# Shaping a nanobody against an Immunity 53 family protein

The target is an Immunity 53 family protein from Terriglobia, possibly one domain of it: MPPIEFLQSWYLAQCDGEWEHALGVTIETLDNPGWMVTIDLAGTPLEDHPMPPVRRELSPNDWLVCGVDHNRFRGQGDGQKLGEIIDIFQKWAAAKPGSRRSPR

The starting nanobody, numbered sequentially along its chain: QVQLVESGGGLVQAGGSLRLSCAASRRIPGLYGMAWFRQAPGKEREFVAKIKWDDGSTTYGDSVKGRFTISRDNAEYLVYLQMDSLKPEDTAVYYCAALVFSFVPNSARDFAYWGQGTQVTVSS

Modelled complex:
């Protein structure tokens, strides 16, 4: 599944009338320049699920940092990294045992 | 969007003091620490000082140890840099930056949010 389509589907699966009023997904640009992706995990199946940190610094124009801390996924990277940040989230989210969406 | 705003820069004579301030425009959820960097013309950004947000512990660049002091007001998301015994070599644009990852080595690239900078000029 393409990363952006996965993020859309994942977001909708978390929406229950409460989660999306207090929590959510933020995508913003950085002055570096680059991207920051923030995904709230509290109240989702990914709550308290650990992620190995990812850090790569190949050059000033080729860098990426992703991790989970305090039930929040964060990824930042250079201007070409938005898709890869979301892909890292997708692969980590798909590896969690029992991540099936509950019926509503 | 989070914005960091530095203030307190200016012109000062060698041996003098300045106090820089940095304010965040809103809360930074998951803030791990805040730091000061500086950049002189034609040079890369240089680490100056960092303060961890949870316990207030500090780290300094070798060139400023013993002369500069970083501090914070935790509740107000304010960070300060007291600069004493200033030298002409301290002339630079000073930037405030915020860190939201606990596992990074504090390269400038690891900081998520940056201020626009404030000029400090130290005349001889």
């Amino acid at each position: 599944m393409p990363p952006i389509e996965f993020l859309q589907s994942w977001y909708l699966a978390q929406c229950d009338g409460e989660w999306e009023h207090a929590l959510g997904v933020t995508i913003e640009t950085l002055d570096n320049p680059g991207w920051m992706v923030t995904i709230d995990l509290a109240g989702t199946p990914l709550e308290d699920h650990p992620m190995p940190p990812v850090r790569r610094e190949l050059s000033p124009n080729d860098w990426l940092v992703c991790g989970v801390d305090h039930n929040r996924f964060r990824g930042q990277g250079d201007g070409q990294k938005l898709g890869e940040i979301i892909d890292i989230f997708q692969k980590w989210a798909a590896a969690k045992p029992g991540s099936r969406r509950s019926p509503r | 969007q989070v914005q960091l705003v530095e203030s307190g820069g200016g012109l000062v004579q060698a041996g003098g003091s300045l106090r820089l301030s940095c304010a965040a425009s809103r809360r930074i959820p998951g803030l791990y620490g805040m730091a000061w960097f500086r950049q002189a013309p034609g040079k890369e950004r240089e680490f100056v000082a960092k303060i961890k947000w949870d316990d207030g512990s500090t780290t300094y660049g070798d060139s400023v140890k013993g002369r500069f002091t970083i501090s914070r007001d935790n509740a107000e998301y304010l960070v300060y840099l007291q600069m004493d015994s200033l030298k002409p070599e301290d002339t630079a644009v000073y930037y405030c930056a915020a860190l939201v990852f606990s596992f990074v080595p504090n390269s400038a690239r690891d900081f998520a949010y940056w201020g626009q900078g404030t000029q400090v000029t130290v005349s001889s």

All structures and binding changes here are computed predictions, not measurements.

## The CDR3 loop and the target's strands

Q: What do the binder mutations V100D and S102K do to the starting design?

A: The mutant ranks worse. Val100 rests against the target's Arg74, and Ser102 grazes its Asp69. The new charges look complementary to those neighbours, yet no reliable binding pose emerges. Charge pairs on an exposed surface may not repay the cost of shedding water.

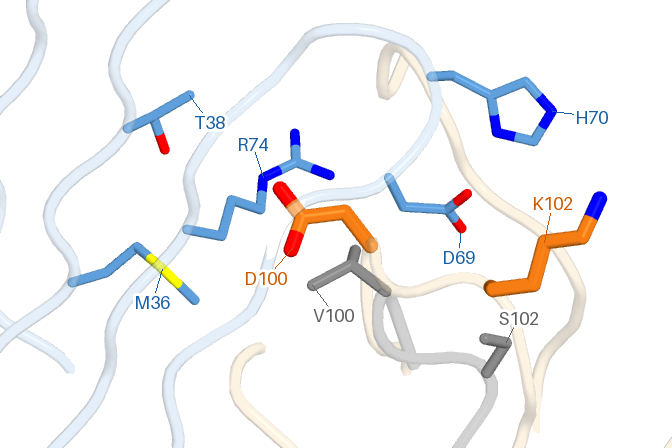
V100D and S102K laid onto the earlier pose, with old side chains gray, new ones orange and target residues, including Asp69 and Arg74, blue. Here and below, any dashes link polar atoms that lie close in one sampled model; the text counts only contacts that most of the models share.

Q: How does G33A in CDR1 fare with R109N in CDR3?

A: This mutant ranks better and becomes the parent, the design that further mutations build on. Asn109 trades arginine's salt bridge with target Glu57 for a hydrogen bond, stays against target Trp63, and bonds through its backbone to target Gln76. The binder's Ser107 also gains a hydrogen bond to Glu57. Position 33 has no steady target contact before or after, though it may still contribute.

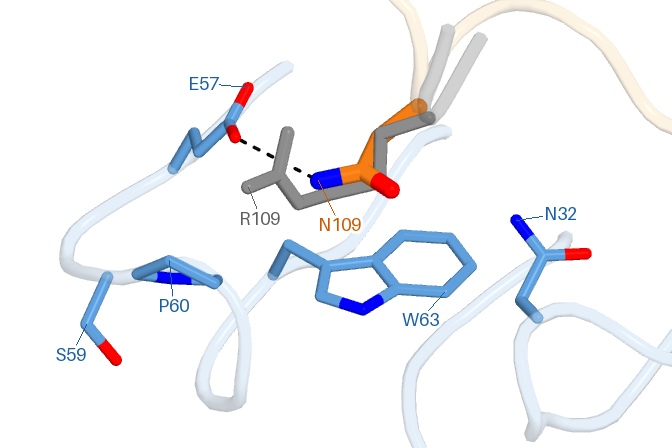
R109N beside the target's Glu57 and Trp63.

Q: What happens with N109S and Y113E?

A: A far weaker binder is expected, and its pose is uncertain. In the parent, Asn109 hydrogen-bonds to target Glu57, while Tyr113 bonds to target Glu28 and leans on target Leu30. Serine may fall short of its partner, and Glu113 would put like charges together.

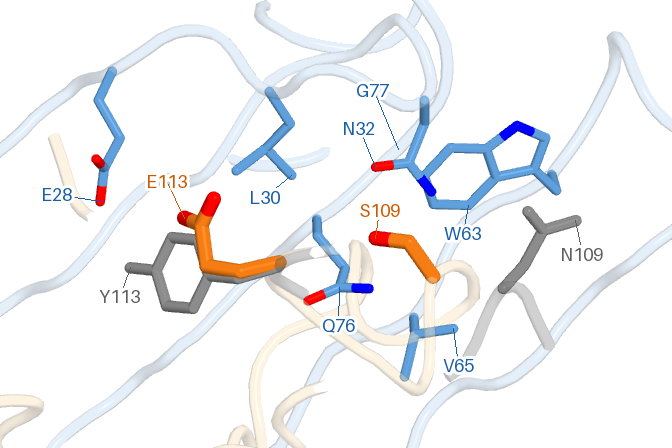
N109S and Y113E laid onto the earlier pose, with target Glu28, Leu30 and Trp63.

Q: And N109Y with D110Q?

A: The pair ranks worse than the parent, with no dependable pose. Gln110 lacks the charge behind Asp110's salt bridge to target Arg55, and tyrosine may be bulky for Asn109's place by target Glu57 and Trp63. Either could be responsible.

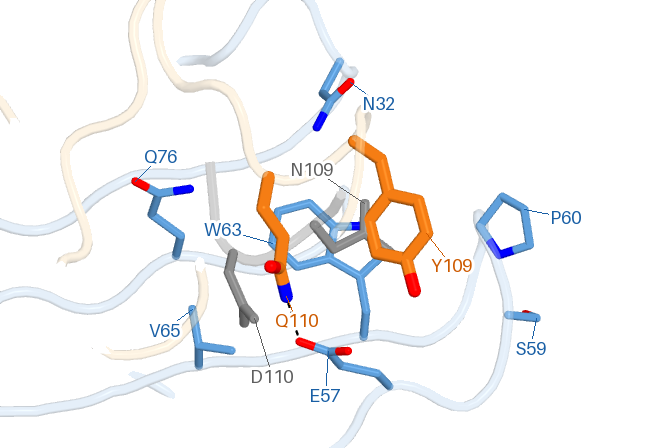
N109Y and D110Q near target Glu57, Trp63 and Val65.

Q: What comes of S102N and V104H?

A: They rank far worse. The parent's Ser102 hydrogen-bonds to target Asp69, and its Val104 backbone to target Arg55. Larger side chains might distort this stretch of CDR3, but the mutant cannot be placed well enough to tell.

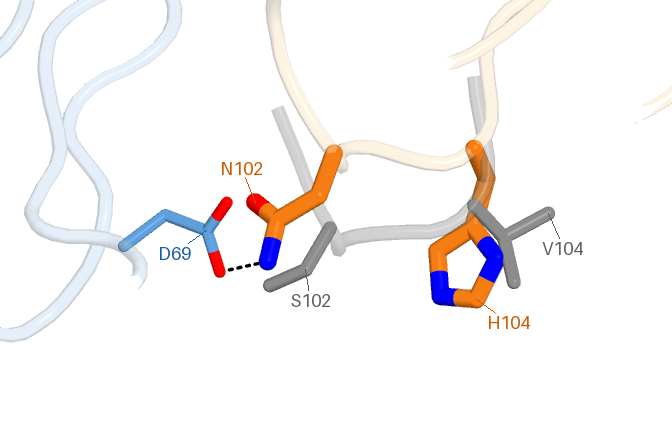
S102N and V104H with the target's Asp69.

Q: How does the parent respond to D110F and A112G?

A: The mutant is expected to be a stronger binder, and both mutations carry forward. Position 110 gives up its salt bridge to target Arg55, lays a ring against target Glu57 and Val65, and bonds through its backbone to target Gln76. Where Ala112 only brushed the surface, Gly112 forms a backbone-to-backbone hydrogen bond with target Asp31.

The neighbouring binder backbone joins in, with Asn109 and Phe111 bonding to target Asn32 and Trp114 to Asp31. Glycine's flexibility may let the chain settle along this target loop while phenylalanine covers nonpolar surface.

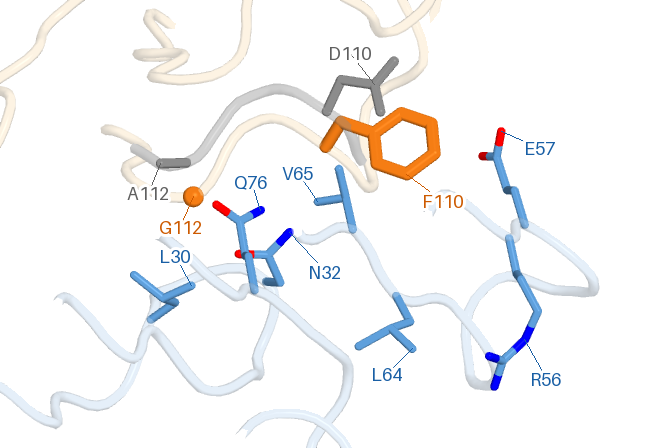
D110F and A112G among target Leu30, Asn32, Glu57 and Val65.

## Around the target's Arg74 and Met36

Q: What does adding a hydroxyl through F101Y do?

A: The mutant ranks far worse. Phe101 lies across the target's Val65, Cys66, Arg74 and Gln76. Tyrosine adds hydrogen bonds to the backbone of Arg74 and Gln76 but loses touch with Cys66. Burying the hydroxyl, or shifting the ring to fit it, probably costs more than those bonds return.

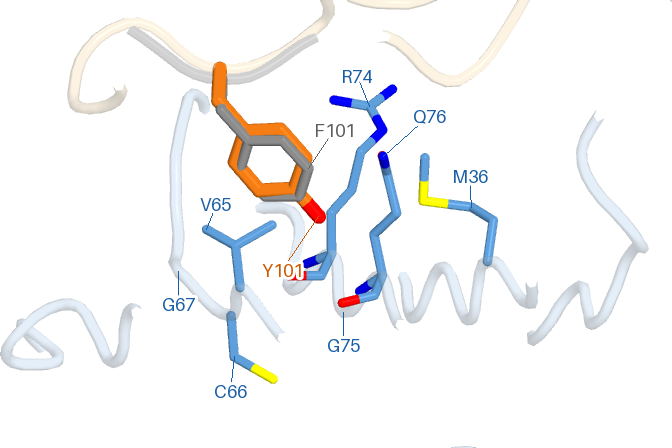
F101Y against target Val65, Cys66, Arg74 and Gln76.

Q: Where do V100H and G112A leave the design?

A: It ranks far better and is the new parent. His100 lies against target Arg74, as valine did. Ala112 exchanges glycine's bond to target Asp31 for contact with target Met36, and the binder's Trp114 also loses its bond to Asp31.

Packing shifts nearby: binder Phe110 reaches target Trp63, binder Phe103 moves from target Gly67 to Arg55, and binder Tyr113 from target Leu30 to Met36. This comparison alone cannot say which mutation brings the gain.

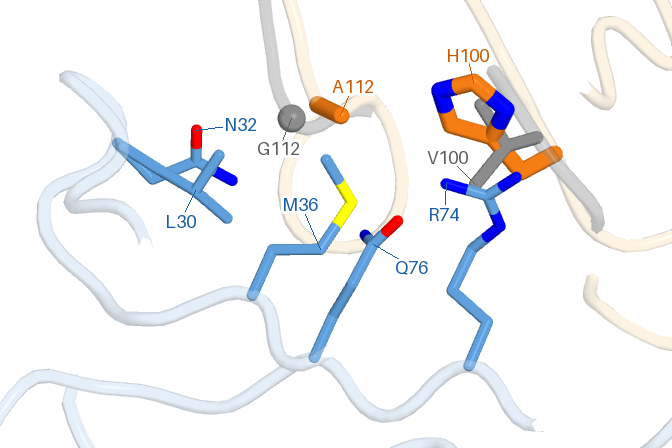
V100H and G112A with target Met36, Arg74 and Gln76.

Q: What is the effect of F101V?

A: A far weaker binder is predicted. Of the ring's target partners, valine keeps only Arg74. Contacts appear elsewhere, including a hydrogen bond from binder Ser102 to target Asp69, but do not compensate. Valine is nonpolar, yet seems too small to span the patch.

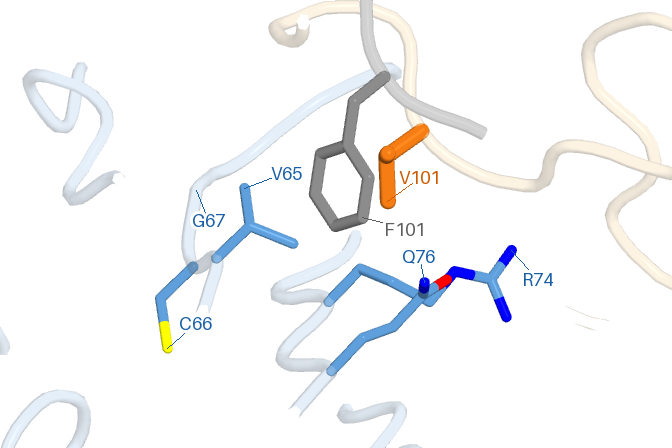
F101V facing target Val65, Cys66, Arg74 and Gln76.

## The target's Glu57, Trp63 and Asp31 loop

Q: How does N109M compare with the parent?

A: It ranks worse. Methionine preserves the backbone bond to target Asn32 and the contact with target Trp63, but both position 109 and binder Ser107 lose their hydrogen bonds to target Glu57. Asparagine's amide appears to support a small polar network that methionine cannot.

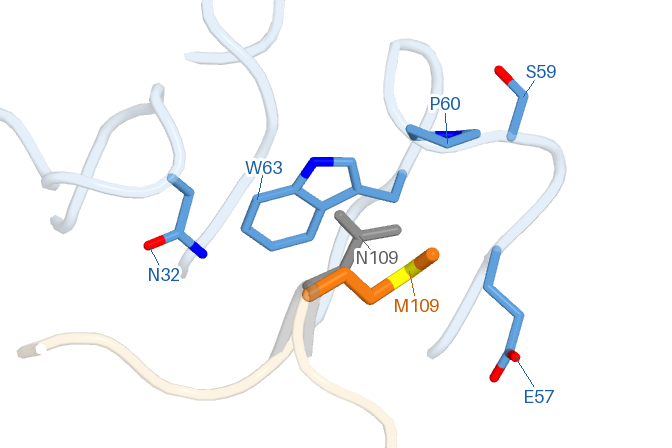
N109M beside target Asn32, Glu57 and Trp63.

Q: What about P105D together with A112M?

A: This mutant ranks far worse and finds no convincing pose. Pro105 sits against target Arg55 in the parent, and Ala112 against target Met36. Aspartate could in principle pair with the arginine, but losing proline may loosen the loop, and methionine may crowd the interface.

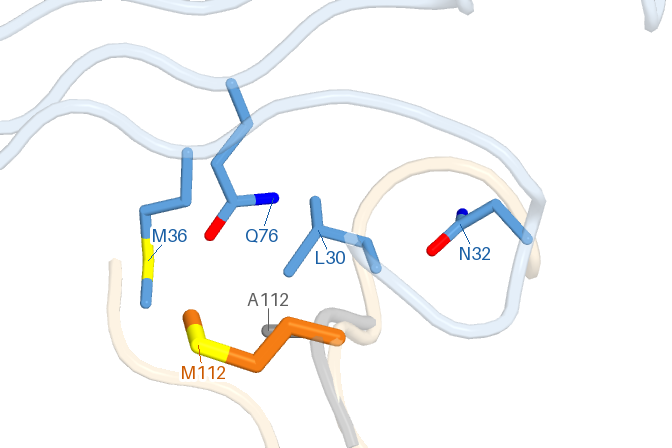
A112M near target Leu30, Asn32 and Met36.

Q: What follows from N109D and F110Y?

A: The expected result is a far weaker binder. Tyr110 gains a hydrogen bond to target Glu57, but binder residues 107 and 109 lose theirs, and neither mutated residue stays on target Trp63. Repulsion between Asp109 and Glu57 is a plausible cause, though the added hydroxyl may matter too.

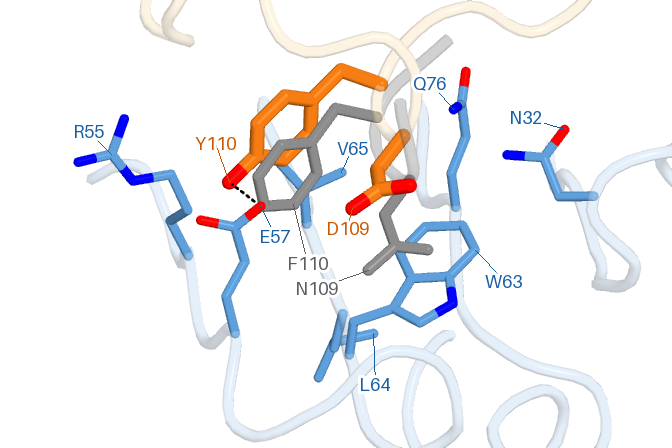
N109D and F110Y with target Arg55, Glu57 and Trp63.

Q: How do G30Y in CDR1 and A112W in CDR3 fare?

A: Together they rank far worse, leaving the binding pose unresolved. The binder's Gly30 only skims target Arg72 and Arg74, and its Ala112 already touches target Met36. There may be no room for a large ring at one or both sites.

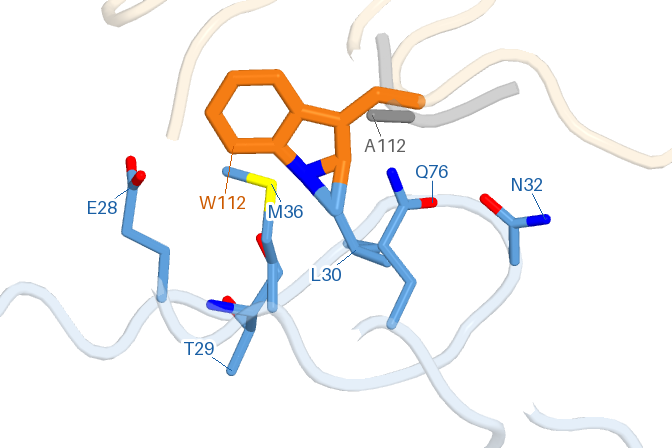
A112W among target Leu30, Asn32, Met36 and Gln76.

Q: What does A112G do on its own?

A: It ranks better, and this mutant becomes the parent. Position 112 lets go of target Met36 and regains its backbone bond to target Asp31. The binder's Trp114 bonds to and rests on Asp31, and His100 gains a hydrogen bond to target Gln76, although backbone bonds from binder Pro29 and Phe110 are lost.

A close backbone approach thus seems worth more than alanine's methyl contact. Since this design differs from the earlier Gly112 parent only by V100H, the histidine can now be credited with a large gain.

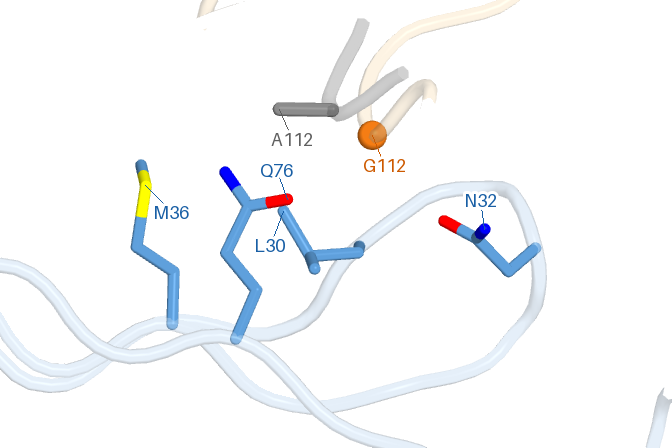
A112G beside target Leu30, Asn32, Met36 and Gln76.

## The aromatic residues of CDR3 and their neighbours

Q: What happens when F101L is paired with F103D?

A: The mutant is expected to be a far weaker binder. Leu101 keeps most of the ring's partners but misses target Cys66. Asp103 bonds through its backbone to target Arg55, abandoning Phe103's seat on target Pro53, Val65 and Gly67. The binder's His100 also loses its bond to target Gln76. Flat nonpolar rings probably cover these strands better.

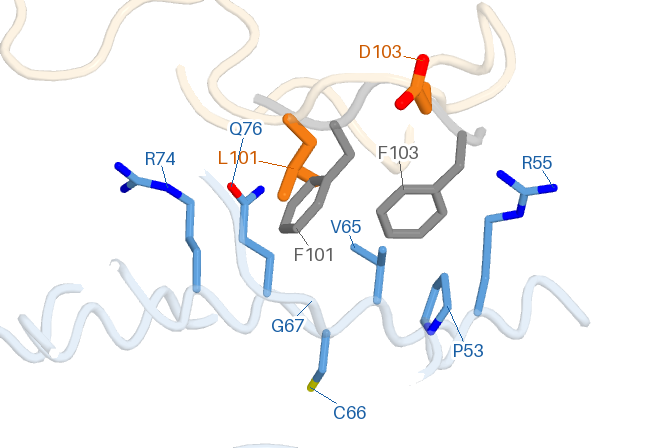
F101L and F103D over target Pro53, Arg55, Val65 and Cys66.

Q: How does the combination of F111M and Y113F rank?

A: It ranks far worse. Met111 retains the backbone bond to target Asn32. Lacking a hydroxyl, Phe113 loses the hydrogen bond to target Glu28 and lies on target Leu30 and Met36, while binder Gly112 loses its bond to target Asp31. Tyrosine may help hold this segment in register, though an effect of Met111 cannot be excluded.

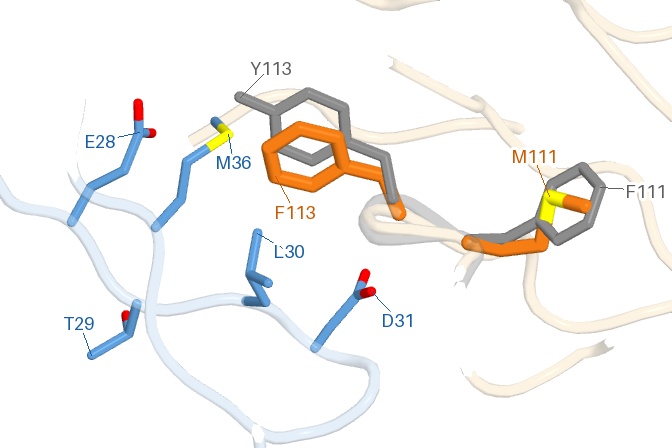
F111M and Y113F with target Glu28, Leu30, Asp31 and Met36.

Q: What do S107T and G112L bring?

A: They give a predicted far weaker binder. Thr107 maintains the hydrogen bond to target Glu57. Leu112 touches target Leu30, Met36 and Gln76, but its backbone no longer bonds to target Asp31, and binder His100 loses its bond to Gln76. The contacts point toward leucine displacing the loop, without isolating it as the cause.

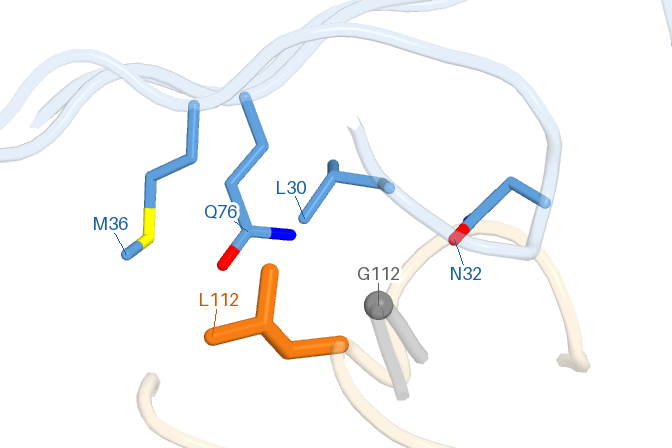
G112L against target Leu30, Met36 and Gln76.

Q: And G112D alone?

A: This mutant ranks far worse, with no trustworthy pose. Aspartate adds bulk and negative charge where the parent's backbone meets target Asp31. Crowding would fit the other results at this position, and repulsion may add to it.

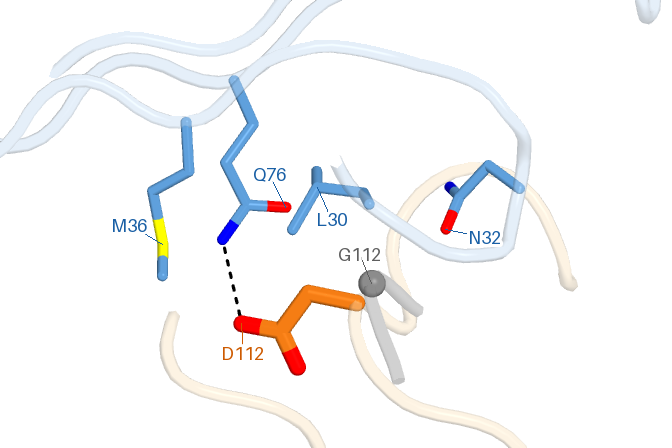
G112D near target Leu30, Asn32 and Met36.

Q: What is the outcome of F110G with Y113S?

A: A far weaker binder is expected, and it cannot be placed reliably. Glycine removes the ring that spans target Arg55, Glu57, Trp63 and Val65, while serine is probably too short to replace Tyr113's bond to target Glu28. Their shares of the loss are unknown.

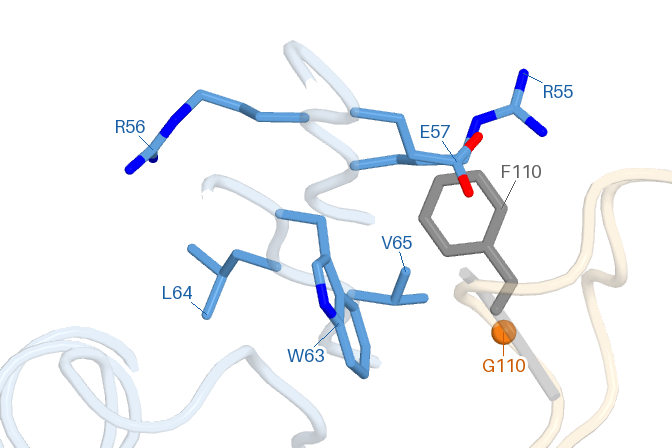
F110G with target Arg55, Glu57, Trp63 and Val65.

## The whole interface

The best design carries G33A, V100H, R109N, D110F and A112G. It ranks far better than the start, and its interface is predicted with confidence.

Its sequence is: QVQLVESGGGLVQAGGSLRLSCAASRRIPGLYAMAWFRQAPGKEREFVAKIKWDDGSTTYGDSVKGRFTISRDNAEYLVYLQMDSLKPEDTAVYYCAALHFSFVPNSANFFGYWGQGTQVTVSS

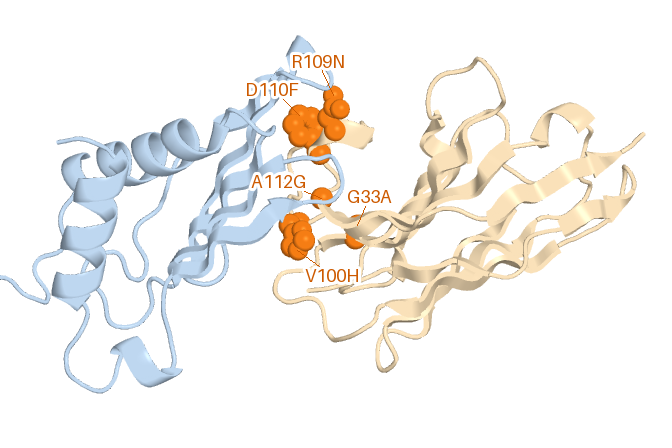
The final complex, with the target pale blue, the binder pale orange and side chains that differ from the start as orange spheres.

The predictions favor a CDR3 that lays aromatic rings across the target's strands, with Phe101, Phe103 and Phe110 gathered around target Val65. The evidence is clearest at binder position 101, where both tyrosine and valine rank far below phenylalanine. Support for the other rings comes from paired mutations. At position 100, histidine is favored over valine, perhaps because it can both rest on target Arg74 and hydrogen-bond to target Gln76.

Around these rings, the predictions favor neutral hydrogen-bond donors facing the target's acids: Ser107 and Asn109 toward Glu57, and Tyr113 toward Glu28. Glycine is preferred at 112, where it appears to let the binder's backbone bond along target Asp31 and Asn32.

The changes to avoid, by these predictions, are bulk at 112, smaller or more polar replacements for the contacting phenylalanines, and new acidic residues in CDR3, which appear only in mutants that rank below their parent. An added hydrogen bond or contact seems to offer little if it disturbs the fit of the rings or the backbone.